Target, an SCP2 domain-containing protein from the Asgard group: MSFKEKLEKTAKKVSMFSNLAGPLIGSILPIANSNVFFNIEDGTGCTMEIRDLNIEIKDGRVEPVSLELSGKETNFLDLINGDRSFASAWVNELVSVKGVKNNLLNALVIGMILSM

Starting binder, a nanobody: DVQLVESGGGLVQPGGSLRLSCAASGRTIIGDNMGWFRQAPGKAREFVVAINPFGITRDAVSLEGRFTISRDNAKNTVYLQINSLRPEDTAVYYCASFRPSFASGIRDEEAYDYWGQGTLVTVSS

Co-folded model of the target and the binder:
């Protein structure tokens, strides 16, 4: 299963969770509306669109992109399969992150979602 | 004060099944990673299976899918279904939880903040 396919499944589960969590959602997932581009260095990239805690995955780069994560597909698979934490992947330069200056909290929450 | 209380342990025959429960109090589990660990006599405690807030599960590859976790957020409870029990499954089973973070993985025992006292499962040989 590709990273995009696994990410689509995760996005669906997060969207369902947001509906179930009710008033607690903001303390659990403090994530702002944004577009996050996944630059798959050895494949086709995709964009995570976050709107009112609902997440959709679209092919390619869909503006406005506020965060960009770059890496090989296998490195993203290690995250979404739970084999490596986001912090470890970032520190070891297996995944790089652009746009952190104004979006640190979102980057950390996205990283948590990917690898939890 | 946060408390996790396991129940459902006991003596079972090989090939049987058992369902363990872990009731949480003092905090809601809806936003937590919940896991089951086990410790056999004379061995280190080992990861069995876990479930994150989204309902995504992670298991230990060596357990061949015989262990299934589920959560019931309305009852603030998680369950462990153990099928096709074998004598080597004899262990104290622990429920544990922690709030997800970008730094710690759900399989990482050291990430878990809250632990139950455990429930003994004995599989007759």
């Amino acid at each position: 299963m590709s990273f995009k396919e696994k990410l689509e499944k995760t996005a669906k589960k997060v969207s369902m969770f947001s509906n179930l969590a009710g008033p607690l959602i903001g303390s659990i997932l403090p994530i702002a509306n944004s577009n996050v581009f996944f630059n798959i260095e050895d494949g086709t990239g995709c964009t995570m669109e976050i709107r009112d805690l609902n997440i959709e995955i679209k092919d390619g780069r869909v503006e406005p992109v506020s965060l960009e994560l770059s890496g090989k597909e296998t490195n993203f698979l290690d995250l979404i399969n739970g084999d490596r934490s986001f912090a470890s992947a970032w520190v070891n330069e297996l995944v790089s992150v652009k746009g952190v200056k104004n979006n640190l909290l979102n980057a950390l929450v996205i990283g948590m979602i990917l690898s939890m | 004060d946060v408390q996790l209380v396991e129940s459902g342990g006991g003596l079972v025959q090989p090939g049987g099944s058992l369902r363990l429960s872990c009731a949480a109090s003092g905090r809601t589990i809806i936003g937590d990673n919940m896991g089951w660990f086990r410790q056999a006599p004379g061995k280190a405690r080992e990861f069995v299976v876990a479930i994150n807030p989204f309902g995504i599960t992670r298991d230990a590859v060596s357990l061949e899918g015989r262990f299934t976790i589920s959560r019931d957020n309305a009852k603030n409870t998680v369950y462990l279904q153990i099928n096709s029990l074998r004598p080597e499954d004899t262990a104290v089973y622990y429920c544990a939880s922690f709030r997800p973070s970008f730094a710690s993985g759900i399989r990482d025992e050291e990430a878990y903040d809250y632990w139950g006292q455990g429930t003994l499962v004995t599989v007759s040989s």

The site combines a hydrophobic, largely helical surface, including target F17, I28, F86, M112 and M116, with a polar stretch from N81 to S85. Residues are numbered sequentially along each chain, without an antibody scheme. All structures are models, and every verdict on binding is a prediction drawn from them rather than a measurement. Each trial changes the parent sequence, the best binder so far, and is compared with it.

Problem 1. Binder N33, in CDR1, only grazes target M116. What does N33Y do?

Solution. Predicted affinity falls sharply, and the model cannot place the binder reliably. Tyrosine may be too bulky this close to the interface.

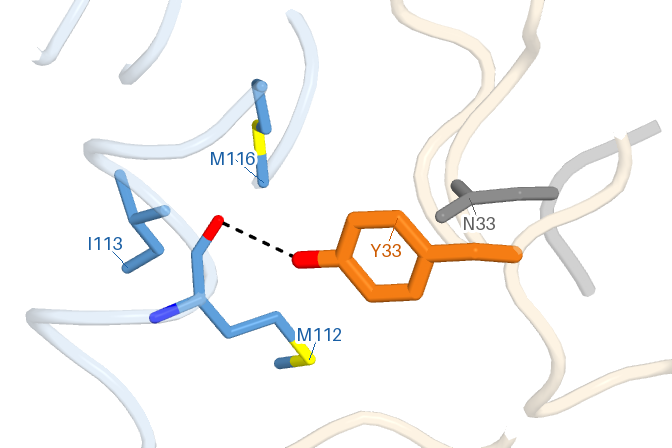
N33Y near target M112, I113 and M116, with the old side chain gray, the new one orange and target residues blue. Dashes in these pictures mark polar contacts in a single prediction; some don't hold up in repeat predictions, and the text doesn't count them.

Problem 2. Binder P53, in CDR2, rests on target F17 and M116, while R99 and I106 in CDR3 have no lasting target contact. How does P53M/R99G/I106G fare?

Solution. It scores far below the parent sequence, with no dependable pose. Removing a proline and adding glycines could loosen both loops, but no single change can be blamed.

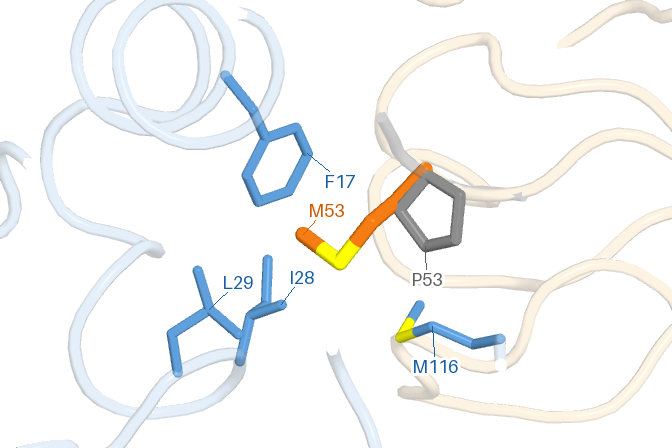
P53M overlaid on the parent's pose, with target F17, I28, L29 and M116.

Problem 3. In CDR2, binder I56 touches target K13, and R58 lies against N81 while hydrogen-bonding to the I80 and M116 backbones. In CDR3, F102 contacts target F86, A87, L108 and M112, pairing backbone to backbone with F86 and A87. What follows from I56N/R58M/F102M?

Solution. The set is predicted to be strongly deleterious, and the binder's position becomes uncertain. Methionine offers neither arginine's hydrogen-bond donors nor phenylalanine's flat ring, and either loss could matter.

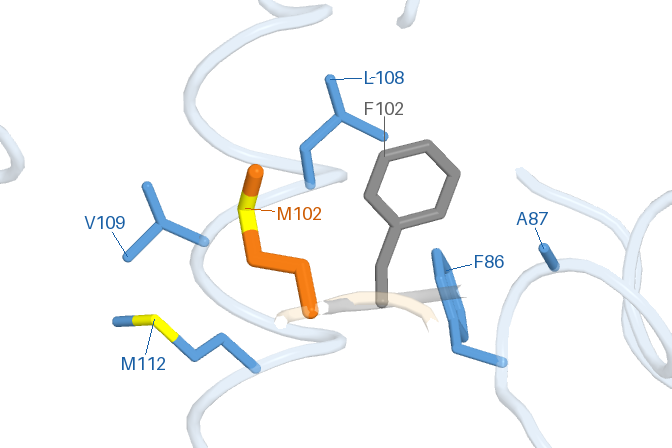
F102M among target F86, A87, L108 and M112.

Problem 4. Binder I30, in CDR1, leans on target F17 and A21. N52, in CDR2, touches target M116 and hydrogen-bonds to its backbone, and S104, in CDR3, brushes S85. What is expected of I30V/N52D/S104Y?

Solution. Predicted binding is much weaker, and no clear pose emerges. Aspartate cannot donate a hydrogen bond as asparagine does, which is one possible cause alongside the smaller valine and larger tyrosine.

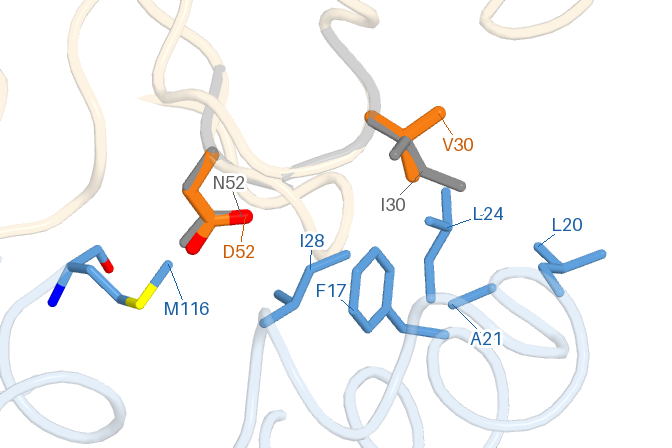
I30V/N52D overlaid on the parent's pose, with target F17, A21 and M116.

Problem 5. Binder N33 borders target M116, R58 bonds to the I80 and M116 backbones, and F102 sits against F86 and M112. How does N33M/R58L/F102V compare?

Solution. It scores well below the parent sequence and cannot be placed with confidence. Leucine has no polar group for those bonds and valine covers less surface than phenylalanine, though the effects cannot be separated.

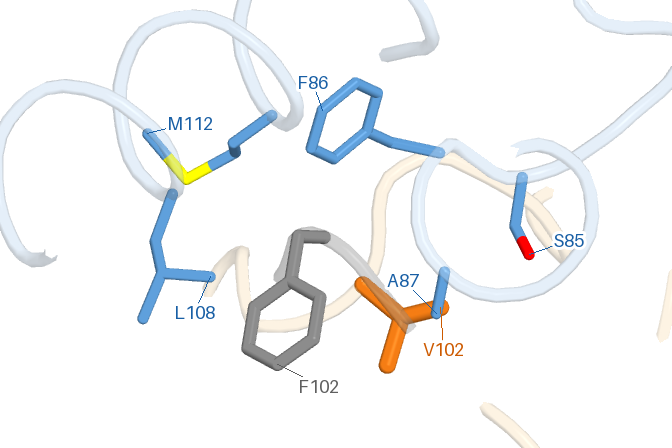
F102V overlaid on the parent's pose, with target F86, A87, L108 and M112.

Problem 6. Binder P53 contacts target F17 and M116, and R58 bonds to the I80 and M116 backbones. What happens with P53Y/R58Y?

Solution. The pair is predicted to weaken binding. Y53 reaches target F17, I28 and L29, while Y58 lies on N81, G82 and M116 without arginine's hydrogen bonds. Binder F54 also loses target L29, and P100 loses M116. The new packing apparently fails to repay these losses.

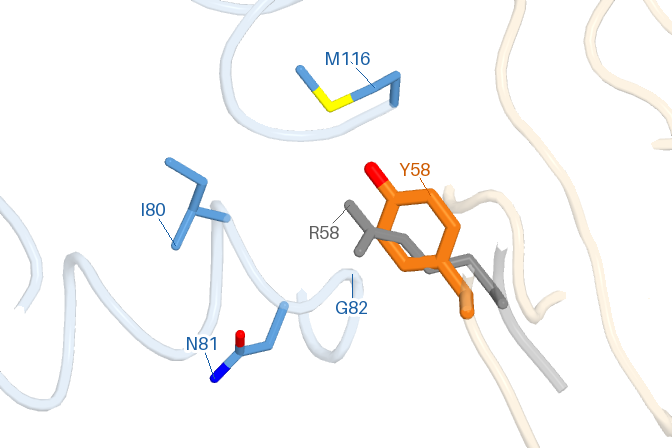
R58Y beside target I80, N81, G82 and M116.

Problem 7. Binder I30 rests against target F17 and A21. What is the effect of I30T alone?

Solution. Predicted affinity drops steeply. T30 keeps no stable contact, binder P53 loses target F17, and F54 loses K13 and I113. Threonine is smaller and more polar, so it probably suits this oily patch poorly and gives neighbouring CDR2 less support.

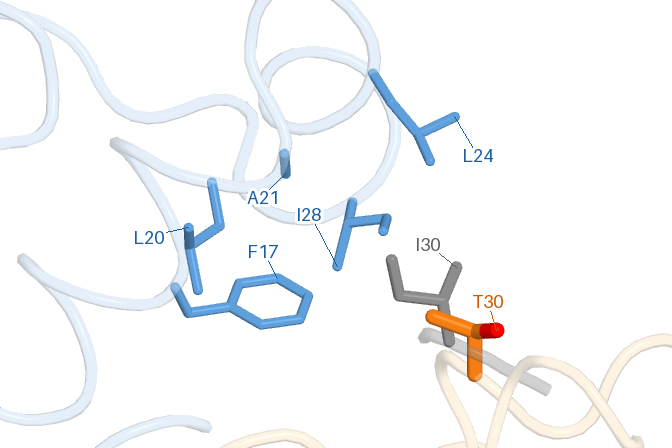
I30T near target F17, A21 and L24.

Problem 8. Binder G31, in CDR1, skims target I28. F54, in CDR2, spans target K13, V14, F17, L29, I113 and M116, and R58 bonds to the I80 and M116 backbones. Where does G31P/F54V/R58N rank?

Solution. It scores below the parent sequence. P31 finds no regular partner, V54 retains only target K13, V14 and F17, and N58 makes just glancing contact. The shorter side chains at 54 and 58 plausibly fall short, with nothing at 31 to compensate.

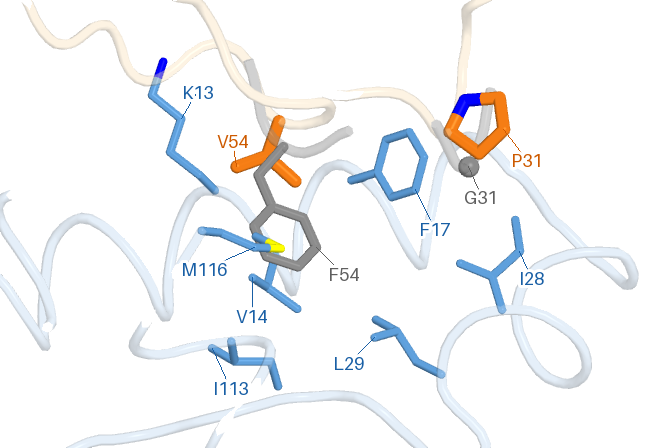
G31P/F54V with target K13, V14, F17, I28 and M116.

Problem 9. Binder G31 hardly reaches target I28, while F54 covers the patch around V14, F17, L29 and I113. What does G31L/F54I do?

Solution. Predicted affinity rises, and this becomes the parent sequence. L31 settles against target F17 and I28. I54 keeps K13, V14, F17 and M116 but gives up L29 and I113, and binder P53 loses M116. Leucine covering hydrophobic surface is the likelier source of the gain, although neither change is tested alone.

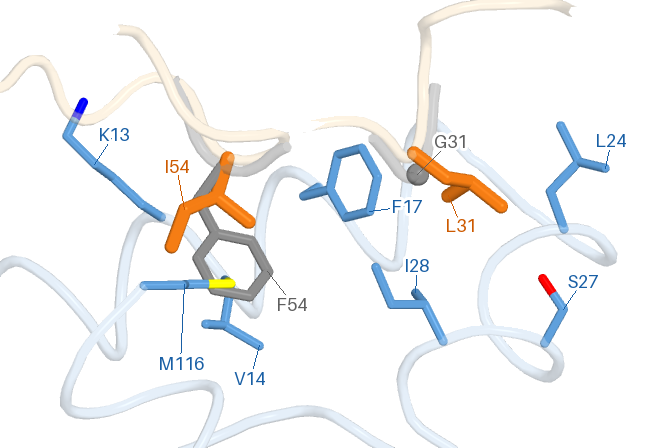
G31L/F54I with target V14, F17, I28 and M116.

Problem 10. In CDR3, binder S101 lightly touches target M112, and S104 does the same with S85. How does S101A/S104T fare?

Solution. These modest changes are predicted to be highly deleterious. A101 still only grazes M112, and T104 has no lasting contact. Binder F102 loses its backbone bonds to target F86 and A87 and its packing on M112. One or both serines may help shape the loop.

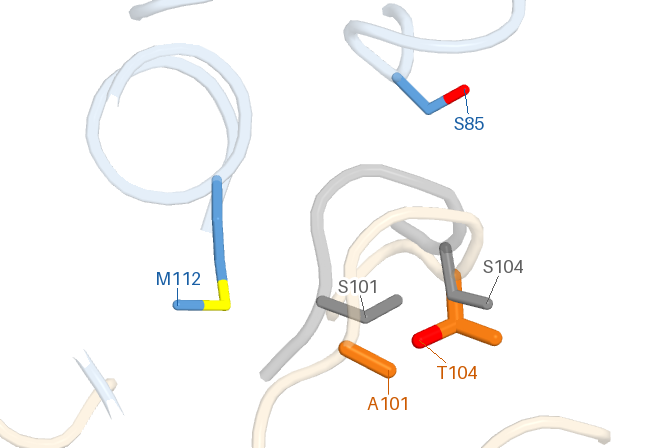
S101A/S104T near target S85 and M112.

Problem 11. Binder S101 borders target M112, and F102 contacts F86, A87, L108 and M112. What comes of S101R/F102S?

Solution. The variant scores far below the parent sequence. R101 adds no firm contact. S102 still touches target F86 and M112 and keeps the backbone bond to A87, but loses L108 and the bond to F86. Binder A103 also loses its hydrogen bond to target S85. Either the missing ring or the larger residue at 101 could unseat the loop.

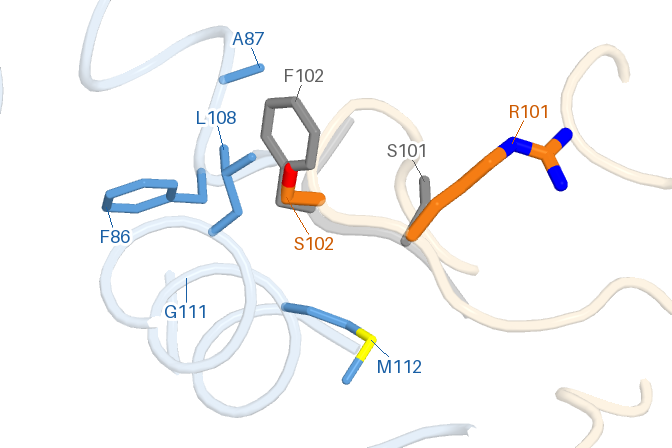
S101R/F102S with target F86, A87, L108 and M112.

Problem 12. Binder L31 contacts target F17 and I28, I54 contacts K13, V14, F17 and M116, and S101 skims M112. What about L31G/I54F/S101F?

Solution. Predicted affinity falls a long way, with no reliable pose. This variant is simply the starting binder plus S101F. Since the starting binder has a defined pose, phenylalanine at 101 is implicated, perhaps because it distorts CDR3.

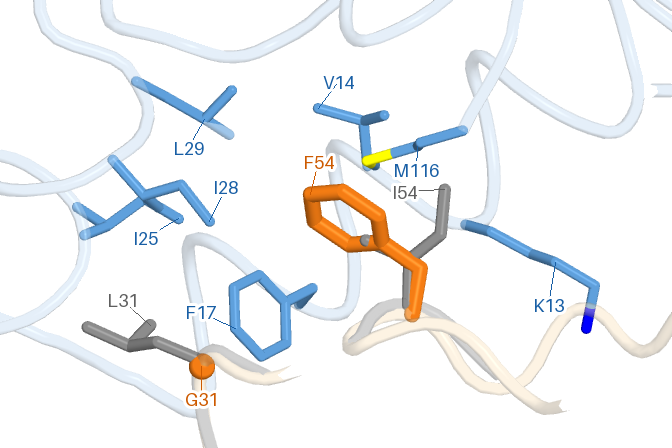
L31G/I54F overlaid on the parent's pose, with target V14, F17, I28 and M116.

Problem 13. Binder S101 makes only slight contact with target M112. What does S101Q do on its own?

Solution. It is predicted to weaken binding. Q101 engages M112 no better, while binder F102 and A103 lose their hydrogen bonds to target F86 and S85, respectively. Every variant replacing S101, even with alanine, scores lower, suggesting that both its small size and its hydroxyl help position the loop.

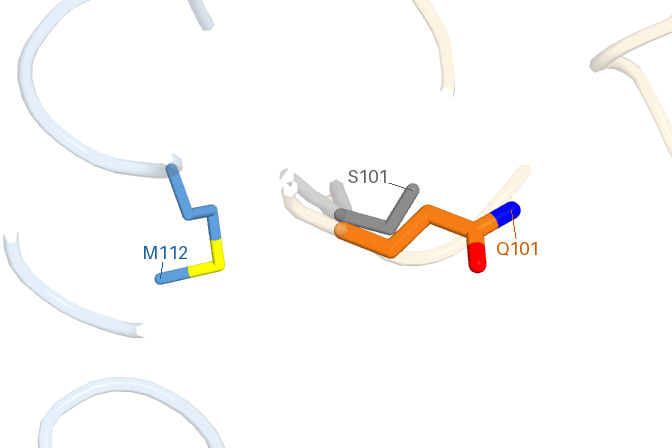
S101Q beside target M112.

Problem 14. Binder R58 bonds to the target's I80 and M116 backbones. In CDR3, P100 lies on target I28, M112 and M116, and F102 on F86, A87, L108 and M112. How does R58Y/P100F/F102L compare?

Solution. It is predicted to weaken binding greatly, and the model settles on no trustworthy arrangement. Losing proline's rigidity or the ring at 102 may disturb CDR3, but R58Y could also contribute.

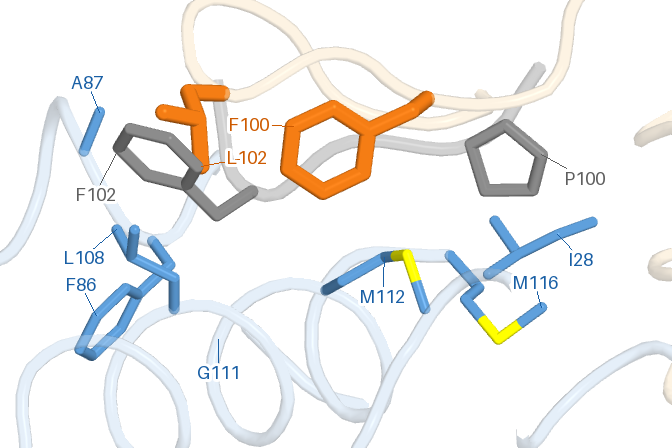
P100F/F102L with target I28, F86, L108, M112 and M116.

Problem 15. Binder T28, in CDR1, has no regular target contact. I54 touches target K13, V14, F17 and M116, and G105, in CDR3, brushes S85. What is expected of T28S/I54F/G105T?

Solution. It scores above the parent sequence and replaces it. S28 stays clear of the target, F54 regains target L29, and T105 meets G82, R84 and S85. Binder P53 recovers target M116, and R58 adds a hydrogen bond to the N81 backbone. Fuller packing at 54, now alongside L31, and at 105 may both help, though the credit cannot be divided.

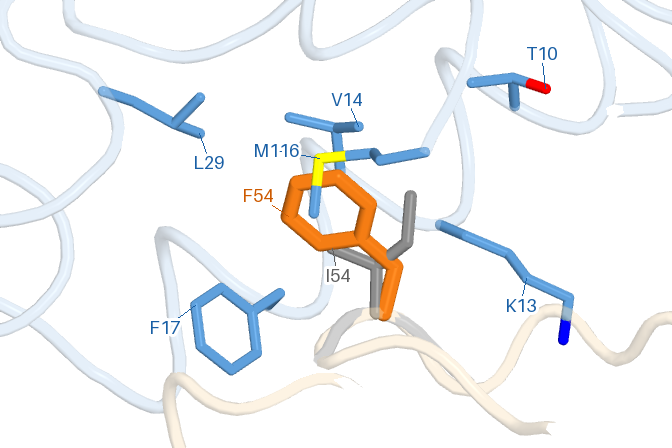
I54F among target K13, V14, F17, L29 and M116.

Problem 16. Binder R58 touches target N81 and hydrogen-bonds to the backbones of I80, N81 and M116. What does R58H do?

Solution. The change is predicted to be beneficial and is kept. H58 retains the bonds to target N81 and M116 and packs against both, although the I80 bond goes and binder T105 loses its packing on target G82, R84 and S85. Histidine's compact ring may combine packing and hydrogen bonding in a way that the methionine, leucine, tyrosine and asparagine variants do not, although each of those carries other changes.

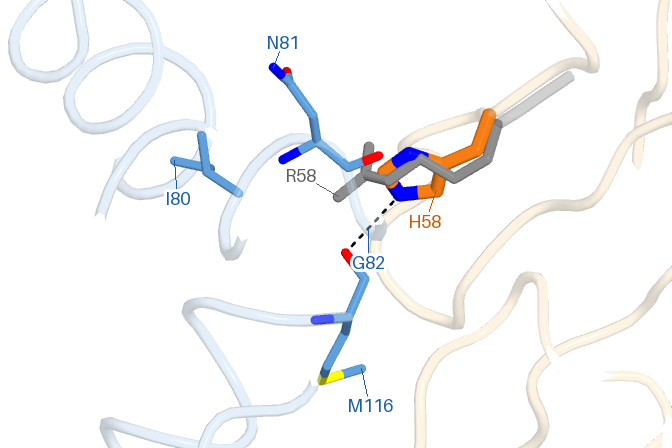
R58H beside target I80, N81, G82 and M116.

The best design carries T28S/G31L/R58H/G105T. It scores far above the starting binder and has a confidently modelled interface.

Final sequence: DVQLVESGGGLVQPGGSLRLSCAASGRSIILDNMGWFRQAPGKAREFVVAINPFGITHDAVSLEGRFTISRDNAKNTVYLQINSLRPEDTAVYYCASFRPSFASTIRDEEAYDYWGQGTLVTVSS

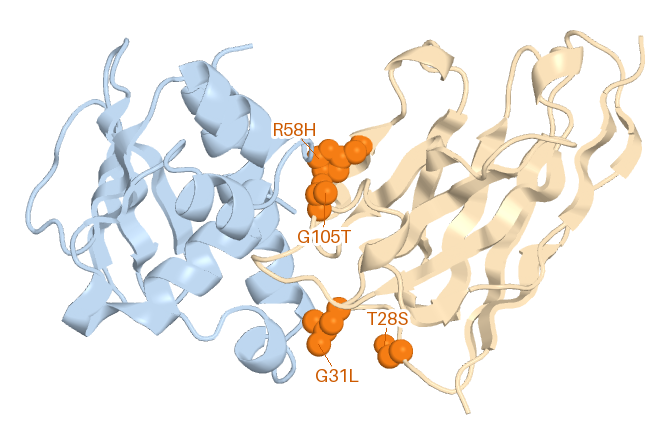
The final complex, with the target pale blue, the binder pale orange and side chains that differ from the start as orange spheres.

The predictions favor hydrophobic cover for the target surface around F17, I28 and M116. Binder I30, which ends up against target L24, and L31 provide it from CDR1, joined by P53, F54 and P100. Isoleucine is tolerated at 54 alongside L31, but phenylalanine reaches further.

Along the target's polar stretch and at M116, the predictions favor hydrogen bonds to the backbone. In the final model, binder N52 bonds to target M116, H58 to N81 and M116, T105 to G82, and R107 to N81, with R107 also forming a salt bridge to D83. Binder F102 supplies both packing and hydrogen bonds, laying its ring against target F86, L108 and M112 while its backbone pairs with F86 and A87.

The clearest things to avoid are threonine at binder position 30, tyrosine at 33 and replacements for S101, a residue that seems to matter despite its slight contact. Variants that replace F102 or put a nonpolar side chain at 58 also score poorly, though always in company with other changes.